# Shaping an antibody around a PqqD family protein

An arginine sits on a strand of the target, a bacterial PqqD family protein, where both chains of the starting antibody Fv reach it. Every structure and binding effect here is a computed estimate, not a measurement.

Target: MATPPIDFYSSEALQFKFSNKIMFRELDEESVLLNLNDESYYALNATGTFLWKELVRNQSLANAFVSFKKHYQVETEQAKLDFTELVQRLIDKKFGEIESMAVSGG

Starting antibody: VH: EVQLVESGGGLVQPGGSLRLSCAASGFTYDIYVDHWVRQAPGKGLEWVASISSYNGNTYYADSVKGRFTISADTSKNTAYLQMNSLRAEDTAVYYCAREILYLVGNLDEEEDYWGQGTLVTVSS VL: DIQMTQSPSSLSASVGDRVTITCRASQSKLIALAWYQQKPGKAPKLLIYSASKLQSGVPSRFSGSRSGTDFTLTISSLQPEDFATYYCQQSDVLRPIWTFGQGTKVEIK

Numbering runs sequentially along each chain. The arginine, target R25, starts out salt-bridged to heavy-chain E99 and hydrogen-bonded to light-chain S91. Each round alters the incumbent, the best design so far.

## Round 1

Does binding get worse or better with heavy-chain N57K/L107I?

Better, most likely. In CDR-H2, N57 only grazes target E39, whereas lysine packs against it and forms a salt bridge. In CDR-H3, I107 keeps leucine's contacts with target F24, K53, V56 and R57, while neighbouring D108 gains a salt bridge to R57. The charge pairs plausibly help, though neither change is tested alone. This variant becomes the incumbent.

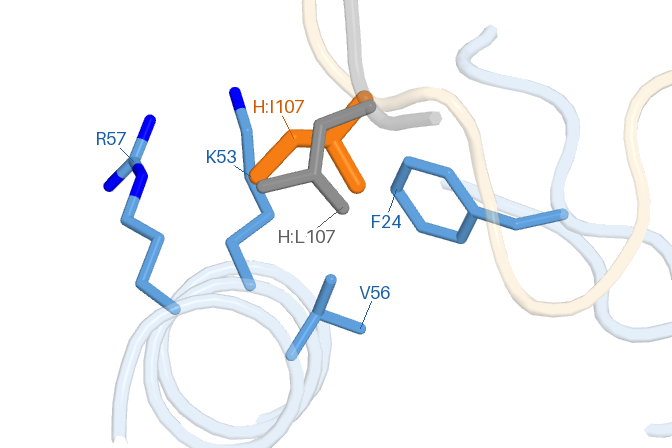
Heavy-chain L107I, old side chain gray and new orange, with target F24, K53, V56 and R57 in blue. Here and below, any dashes link polar atoms that lie close in one sampled model; a bond that most other predictions lack is treated as absent in the text.

## Round 2

Does light-chain V93N compromise recognition of the target?

Yes, severely, in the prediction. This CDR-L3 valine packs against target R25 and V32, while asparagine merely brushes R25 and L34. A polar amide probably suits this partly greasy surface poorly. The incumbent stays.

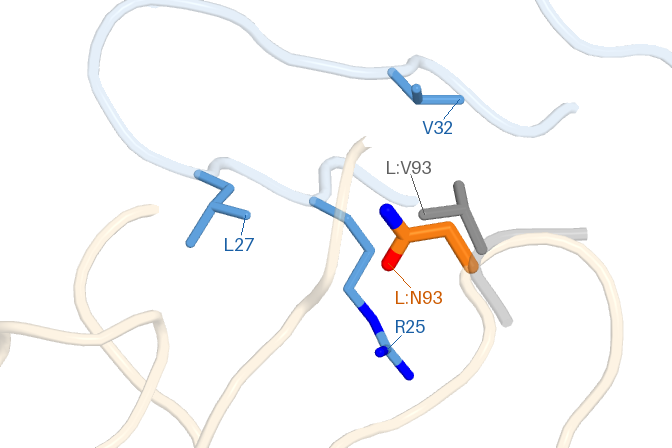
Light-chain V93N beside target R25, L27 and V32.

## Round 3

Should we worry that heavy-chain D108F might wreck binding?

No, it seems to leave predicted binding about the same. The salt bridge to target R57 goes, but phenylalanine packs on target K53, and heavy-chain E110 gains a salt bridge to R25. Gains may offset losses. The change is not kept.

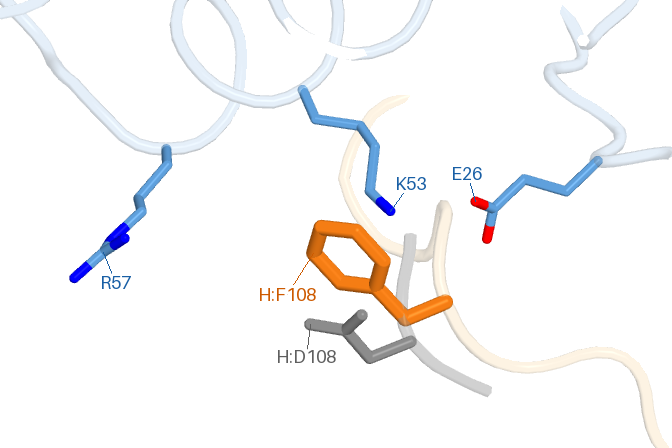
Heavy-chain D108F with target E26, K53 and R57.

## Round 4

What is the verdict on light-chain S50T/K53I?

Unfavourable, with much weaker predicted binding. In CDR-L2, T50 packs on target E26 and L27 but lacks serine's hydrogen bond to the E26 backbone. I53 gives up lysine's salt bridge to E26, and light-chain A51 and S52 lose their contacts with target D28. This acidic patch appears to need polar partners. Both changes are dropped.

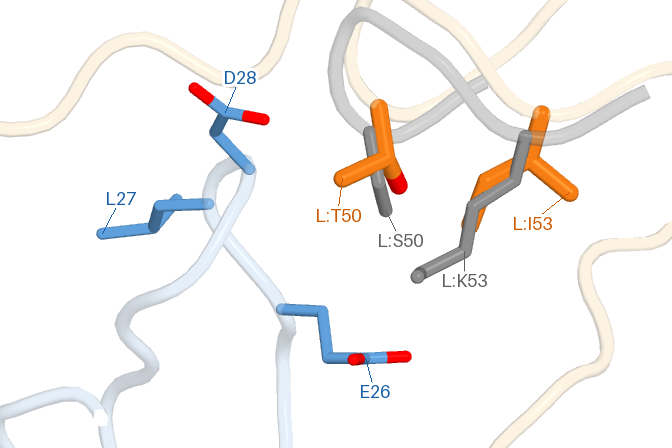
Light-chain S50T/K53I near target E26, L27 and D28.

## Round 5

Is binding worse or better with heavy-chain V104M and light-chain D92E?

Most likely neither. M104 keeps valine's contact with target F18 and trades V56 for W52, losing a backbone hydrogen bond to I22. Either acid at light-chain 92 only skims R25. The hydrophobic patch seems to accept both side chains, and the incumbent remains.

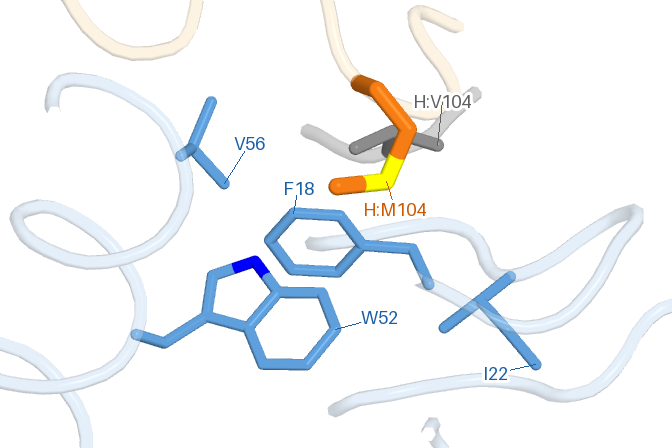
Heavy-chain V104M among target F18, I22, W52 and V56.

## Round 6

Does heavy-chain L103F with light-chain L30F/I31P compromise recognition?

Yes, predicted recognition suffers badly. L103 packs on target K21, but phenylalanine finds no stable contact, and adjacent V104 loses its backbone bond to target I22. In CDR-L1, position 30 moves from target Y41 to S31 and V32, while P31 settles against L27. Disturbing CDR-H3 may outweigh the new packing, though blame cannot be apportioned. Nothing is kept.

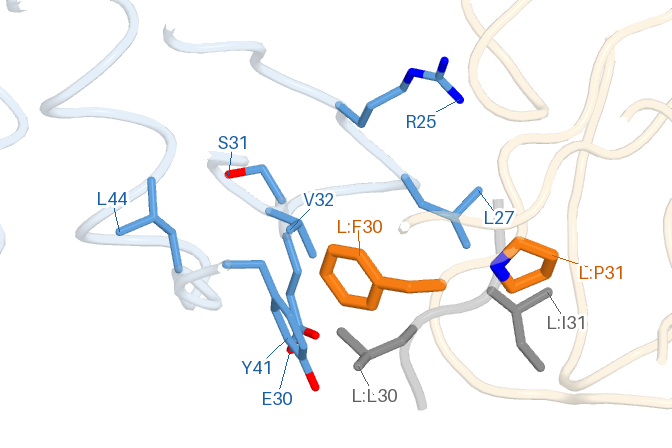
Light-chain L30F/I31P with target residues including L27, S31, V32 and Y41.

## Round 7

Is there reason to fear for binding with light-chain D92N?

No, the prediction hardly moves. Aspartate is only marginally in touch with target R25, and asparagine has no lasting contact, so the charge apparently contributes little. The incumbent stands.

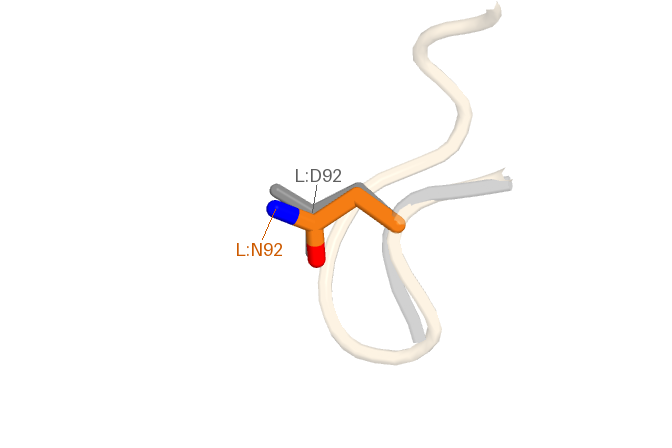
Light-chain D92N, with no target residue close enough to draw.

## Round 8

How should we judge heavy-chain L103I with light-chain S50Y?

Unfavourably: predicted binding is far weaker. I103 shifts from target K21 to I22 and M23. Y50 packs on R25 and E26, exchanging the hydrogen bond to E26 for a backbone bond to D28. Light-chain A51 and K53 lose their packing, suggesting that the bulky ring displaces CDR-L2, although L103I may also cost something. Both are discarded.

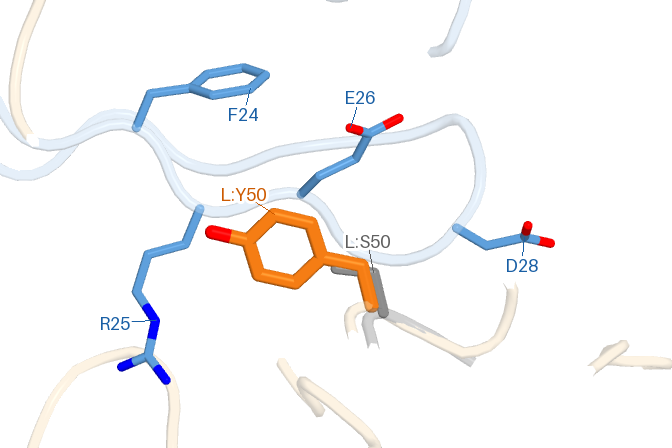
Light-chain S50Y against target F24, R25, E26 and D28.

## Round 9

Does binding weaken or strengthen with light-chain L30F/D92N?

Probably neither. F30 retains leucine's contact with target Y41 and adds V32, while position 92 stays peripheral. Light-chain R66 gains a salt bridge to target D28, and A32 loses its packing on R25. The incumbent holds, but L30F alone looks unlikely to explain round 6.

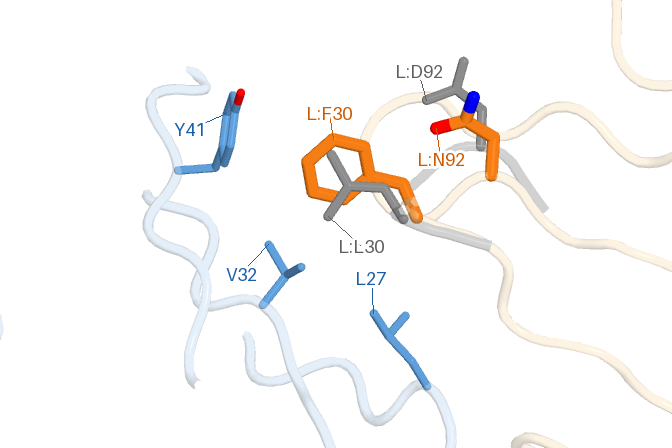
Light-chain L30F/D92N near target L27, V32 and Y41.

## Round 10

Is recognition compromised by heavy-chain Y54P/I107A?

Yes, according to the model. Proline still packs on target L36, as tyrosine does. Alanine loses isoleucine's contacts with target F24, K53, V56 and R57, and the heavy-chain D108 salt bridge disappears. Lost packing could be responsible, but so could proline's constraint on CDR-H2. The incumbent is retained.

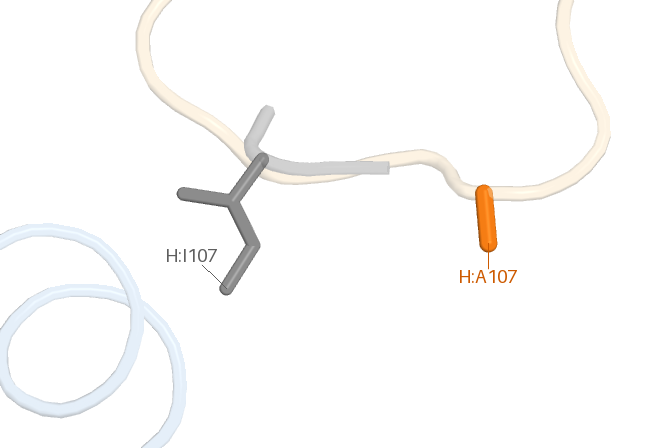
Heavy-chain I107A, with the old binder laid onto the new pose and no target residue near enough to draw.

## Round 11

Should heavy-chain Y102P with light-chain D92N/L94I make us worry about binding?

No, it is expected to enhance it. Y102 only brushes the target strand, whereas P102 packs on M23 and forms a backbone hydrogen bond with F24. Heavy-chain V104 adds packing on I22, and E110 pairs with R25. Light-chain N92 stays peripheral, and I94 keeps the Y41 contact.

Proline may hold CDR-H3 in a shape that fits the strand, though its effect is not isolated. Heavy-chain I107 loses target F24, K53 and V56, so that packing looks dispensable here. All three changes enter the new incumbent.

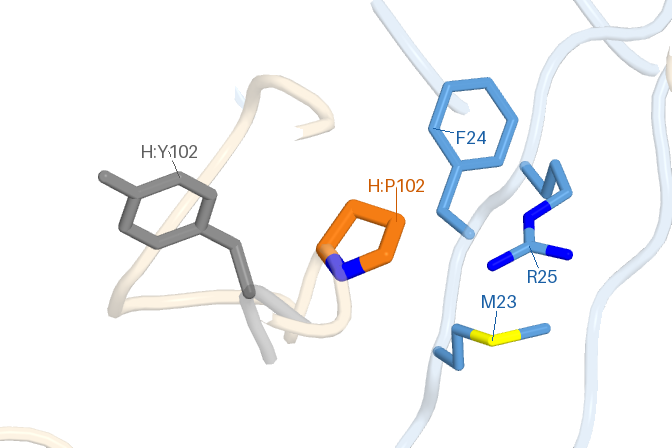
Heavy-chain Y102P beside target M23, F24 and R25.

## Round 12

What is the verdict on heavy-chain Y59L with light-chain L30Y/S52T?

Unfavourable, as modelled binding weakens. Position 59 loses a faint contact with target E39, Y30 packs more closely on V32 and Y41, and position 52 still only grazes D28. Light-chain S50 loses its packing on E26, but the contacts offer no clear explanation. The changes are set aside.

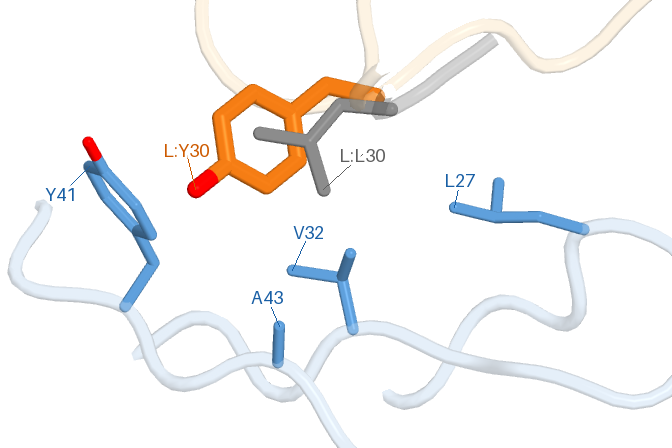
Light-chain L30Y with target L27, V32, Y41 and A43.

## Round 13

Which way does binding go with light-chain S52N/K53Y?

Worse, most likely. N52 gains a hydrogen bond to target D28, while Y53 replaces lysine's salt bridge to E26 with a hydrogen bond. Light-chain S50 again loses its E26 packing. Together with round 4, this suggests that neutral groups substitute poorly for the positive charge. The incumbent stays.

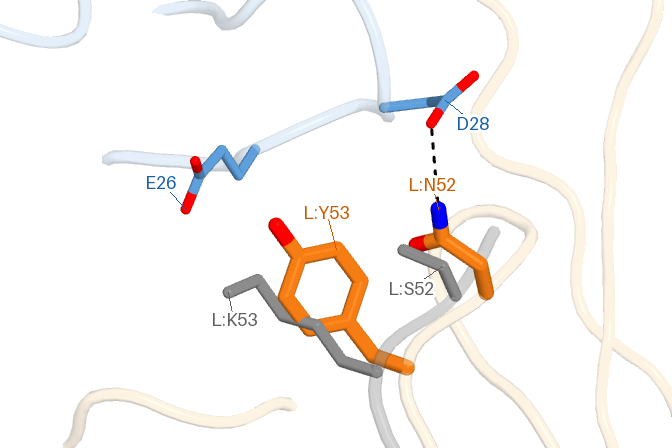
Light-chain S52N/K53Y facing target E26 and D28.

## Round 14

Does heavy-chain E110L impair recognition?

No, predicted recognition is essentially unaffected. Leucine keeps glutamate's packing on target R25 without the salt bridge. That charge pair seems optional, perhaps because heavy-chain E99 also serves R25. The incumbent keeps its glutamate.

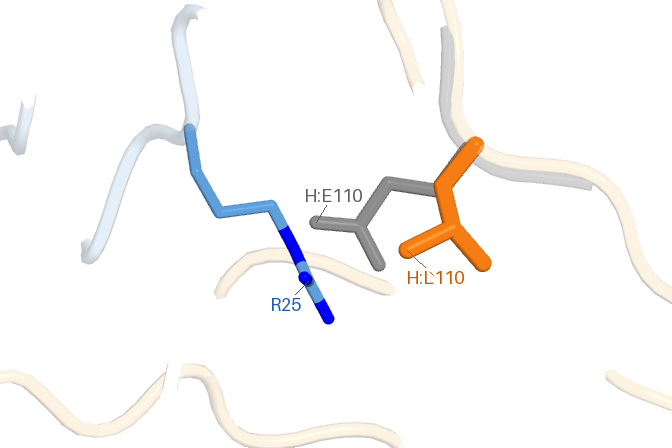
Heavy-chain E110L against target R25.

## Round 15

Need we worry about binding with heavy-chain K57D/P102Y/E110Y?

Yes, it is predicted to worsen. D57 puts a negative charge beside target E39 in place of a salt bridge. Y102 loses proline's M23 packing and F24 backbone bond, and Y110 packs on R25 without pairing charges. Given round 14, the first two changes are likelier causes. Heavy-chain I107 regains contacts, but the variant is rejected.

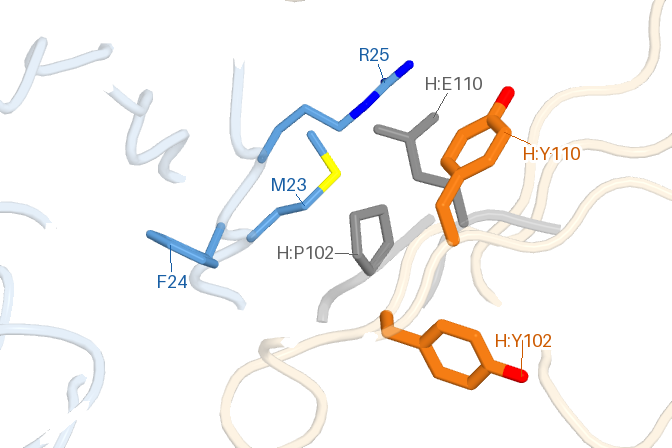
Heavy-chain P102Y/E110Y with target M23, F24 and R25.

## Round 16

What should we make of light-chain S91L?

It is favourable: predicted binding improves. Serine's hydrogen bond to target R25 disappears, and leucine makes only glancing contact, so the contacts do not explain the gain. This variant becomes the incumbent.

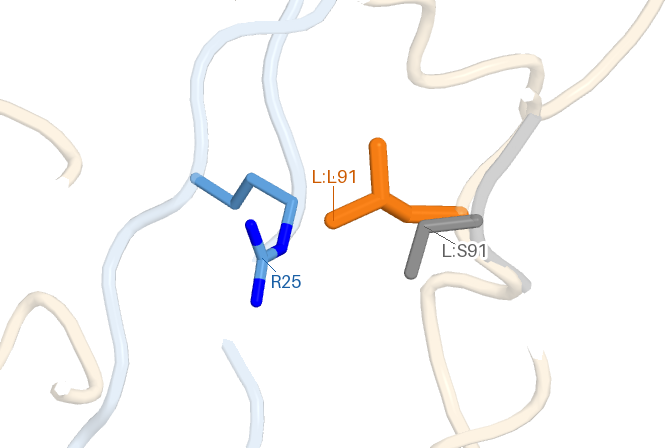
Light-chain S91L near target R25.

## Round 17

Is binding worse or better with heavy-chain Y54L/L103G and light-chain V93N?

Far worse, most likely. In the incumbent, Y54 packs on target L36, L103 on K21, M23 and L36, and V93 on V32. The variant cannot be placed reliably, so its contacts are unknown. V93N is already costly alone in round 2, and glycine removes a packing side chain. None of these changes is kept.

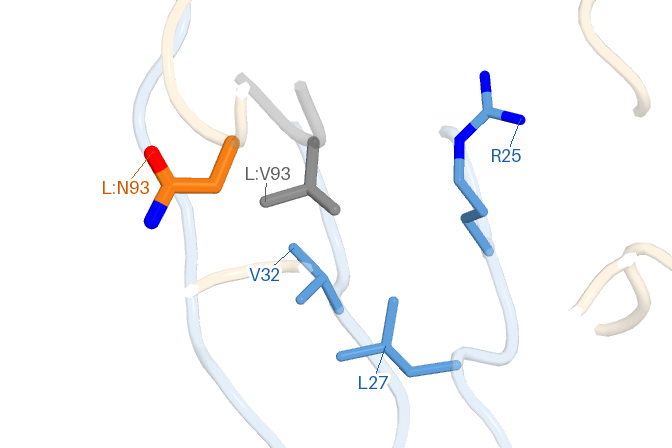
Light-chain V93N, laid onto the earlier design's pose, with target R25, L27 and V32.

## What this target wants

The best design comes from round 16 and carries heavy-chain N57K/Y102P/L107I and light-chain S91L/D92N/L94I. Its predicted binding is far better than the starting antibody's, and its interface is modelled with confidence.

Final antibody: VH: EVQLVESGGGLVQPGGSLRLSCAASGFTYDIYVDHWVRQAPGKGLEWVASISSYNGKTYYADSVKGRFTISADTSKNTAYLQMNSLRAEDTAVYYCAREILPLVGNIDEEEDYWGQGTLVTVSS VL: DIQMTQSPSSLSASVGDRVTITCRASQSKLIALAWYQQKPGKAPKLLIYSASKLQSGVPSRFSGSRSGTDFTLTISSLQPEDFATYYCQQLNVIRPIWTFGQGTKVEIK

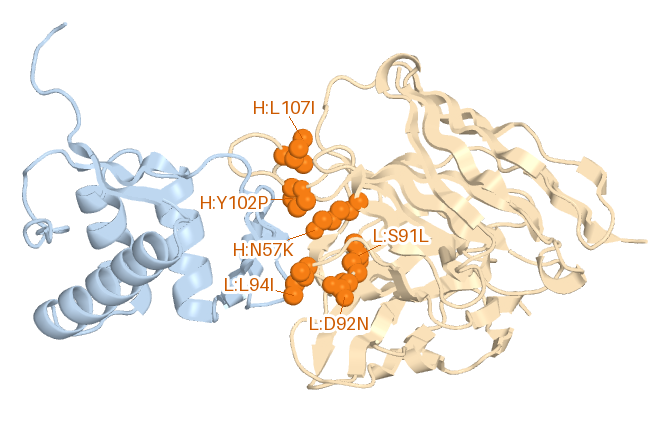
The final complex, with the target pale blue, the binder pale orange and side chains that differ from the start as orange spheres.

The predictions favor a CDR-H3 lying along the target's I22–F24 strand. Heavy-chain P102 and V104 supply backbone hydrogen bonds and nonpolar packing, with V104 reaching target F18 and W52. Heavy-chain Y54, L101 and L103 cover target L36. Light-chain V93 and I94 provide hydrophobic partners for target V32 and Y41, and leucine is preferred to serine at light-chain 91.

They also favor complementary charges: heavy-chain E99 for target R25, heavy-chain K57 for E39, and light-chain K53 for E26, with small, polar S50 bonding to the E26 backbone. Light-chain 92 and heavy-chain 108 and 110 tolerate losing their acids.

The clearest thing to avoid is asparagine at light-chain 93. An acid facing target E39 and replacements for heavy-chain L103 or light-chain S50, S52 and K53 also fare poorly in the predictions, though each is seen only alongside other changes.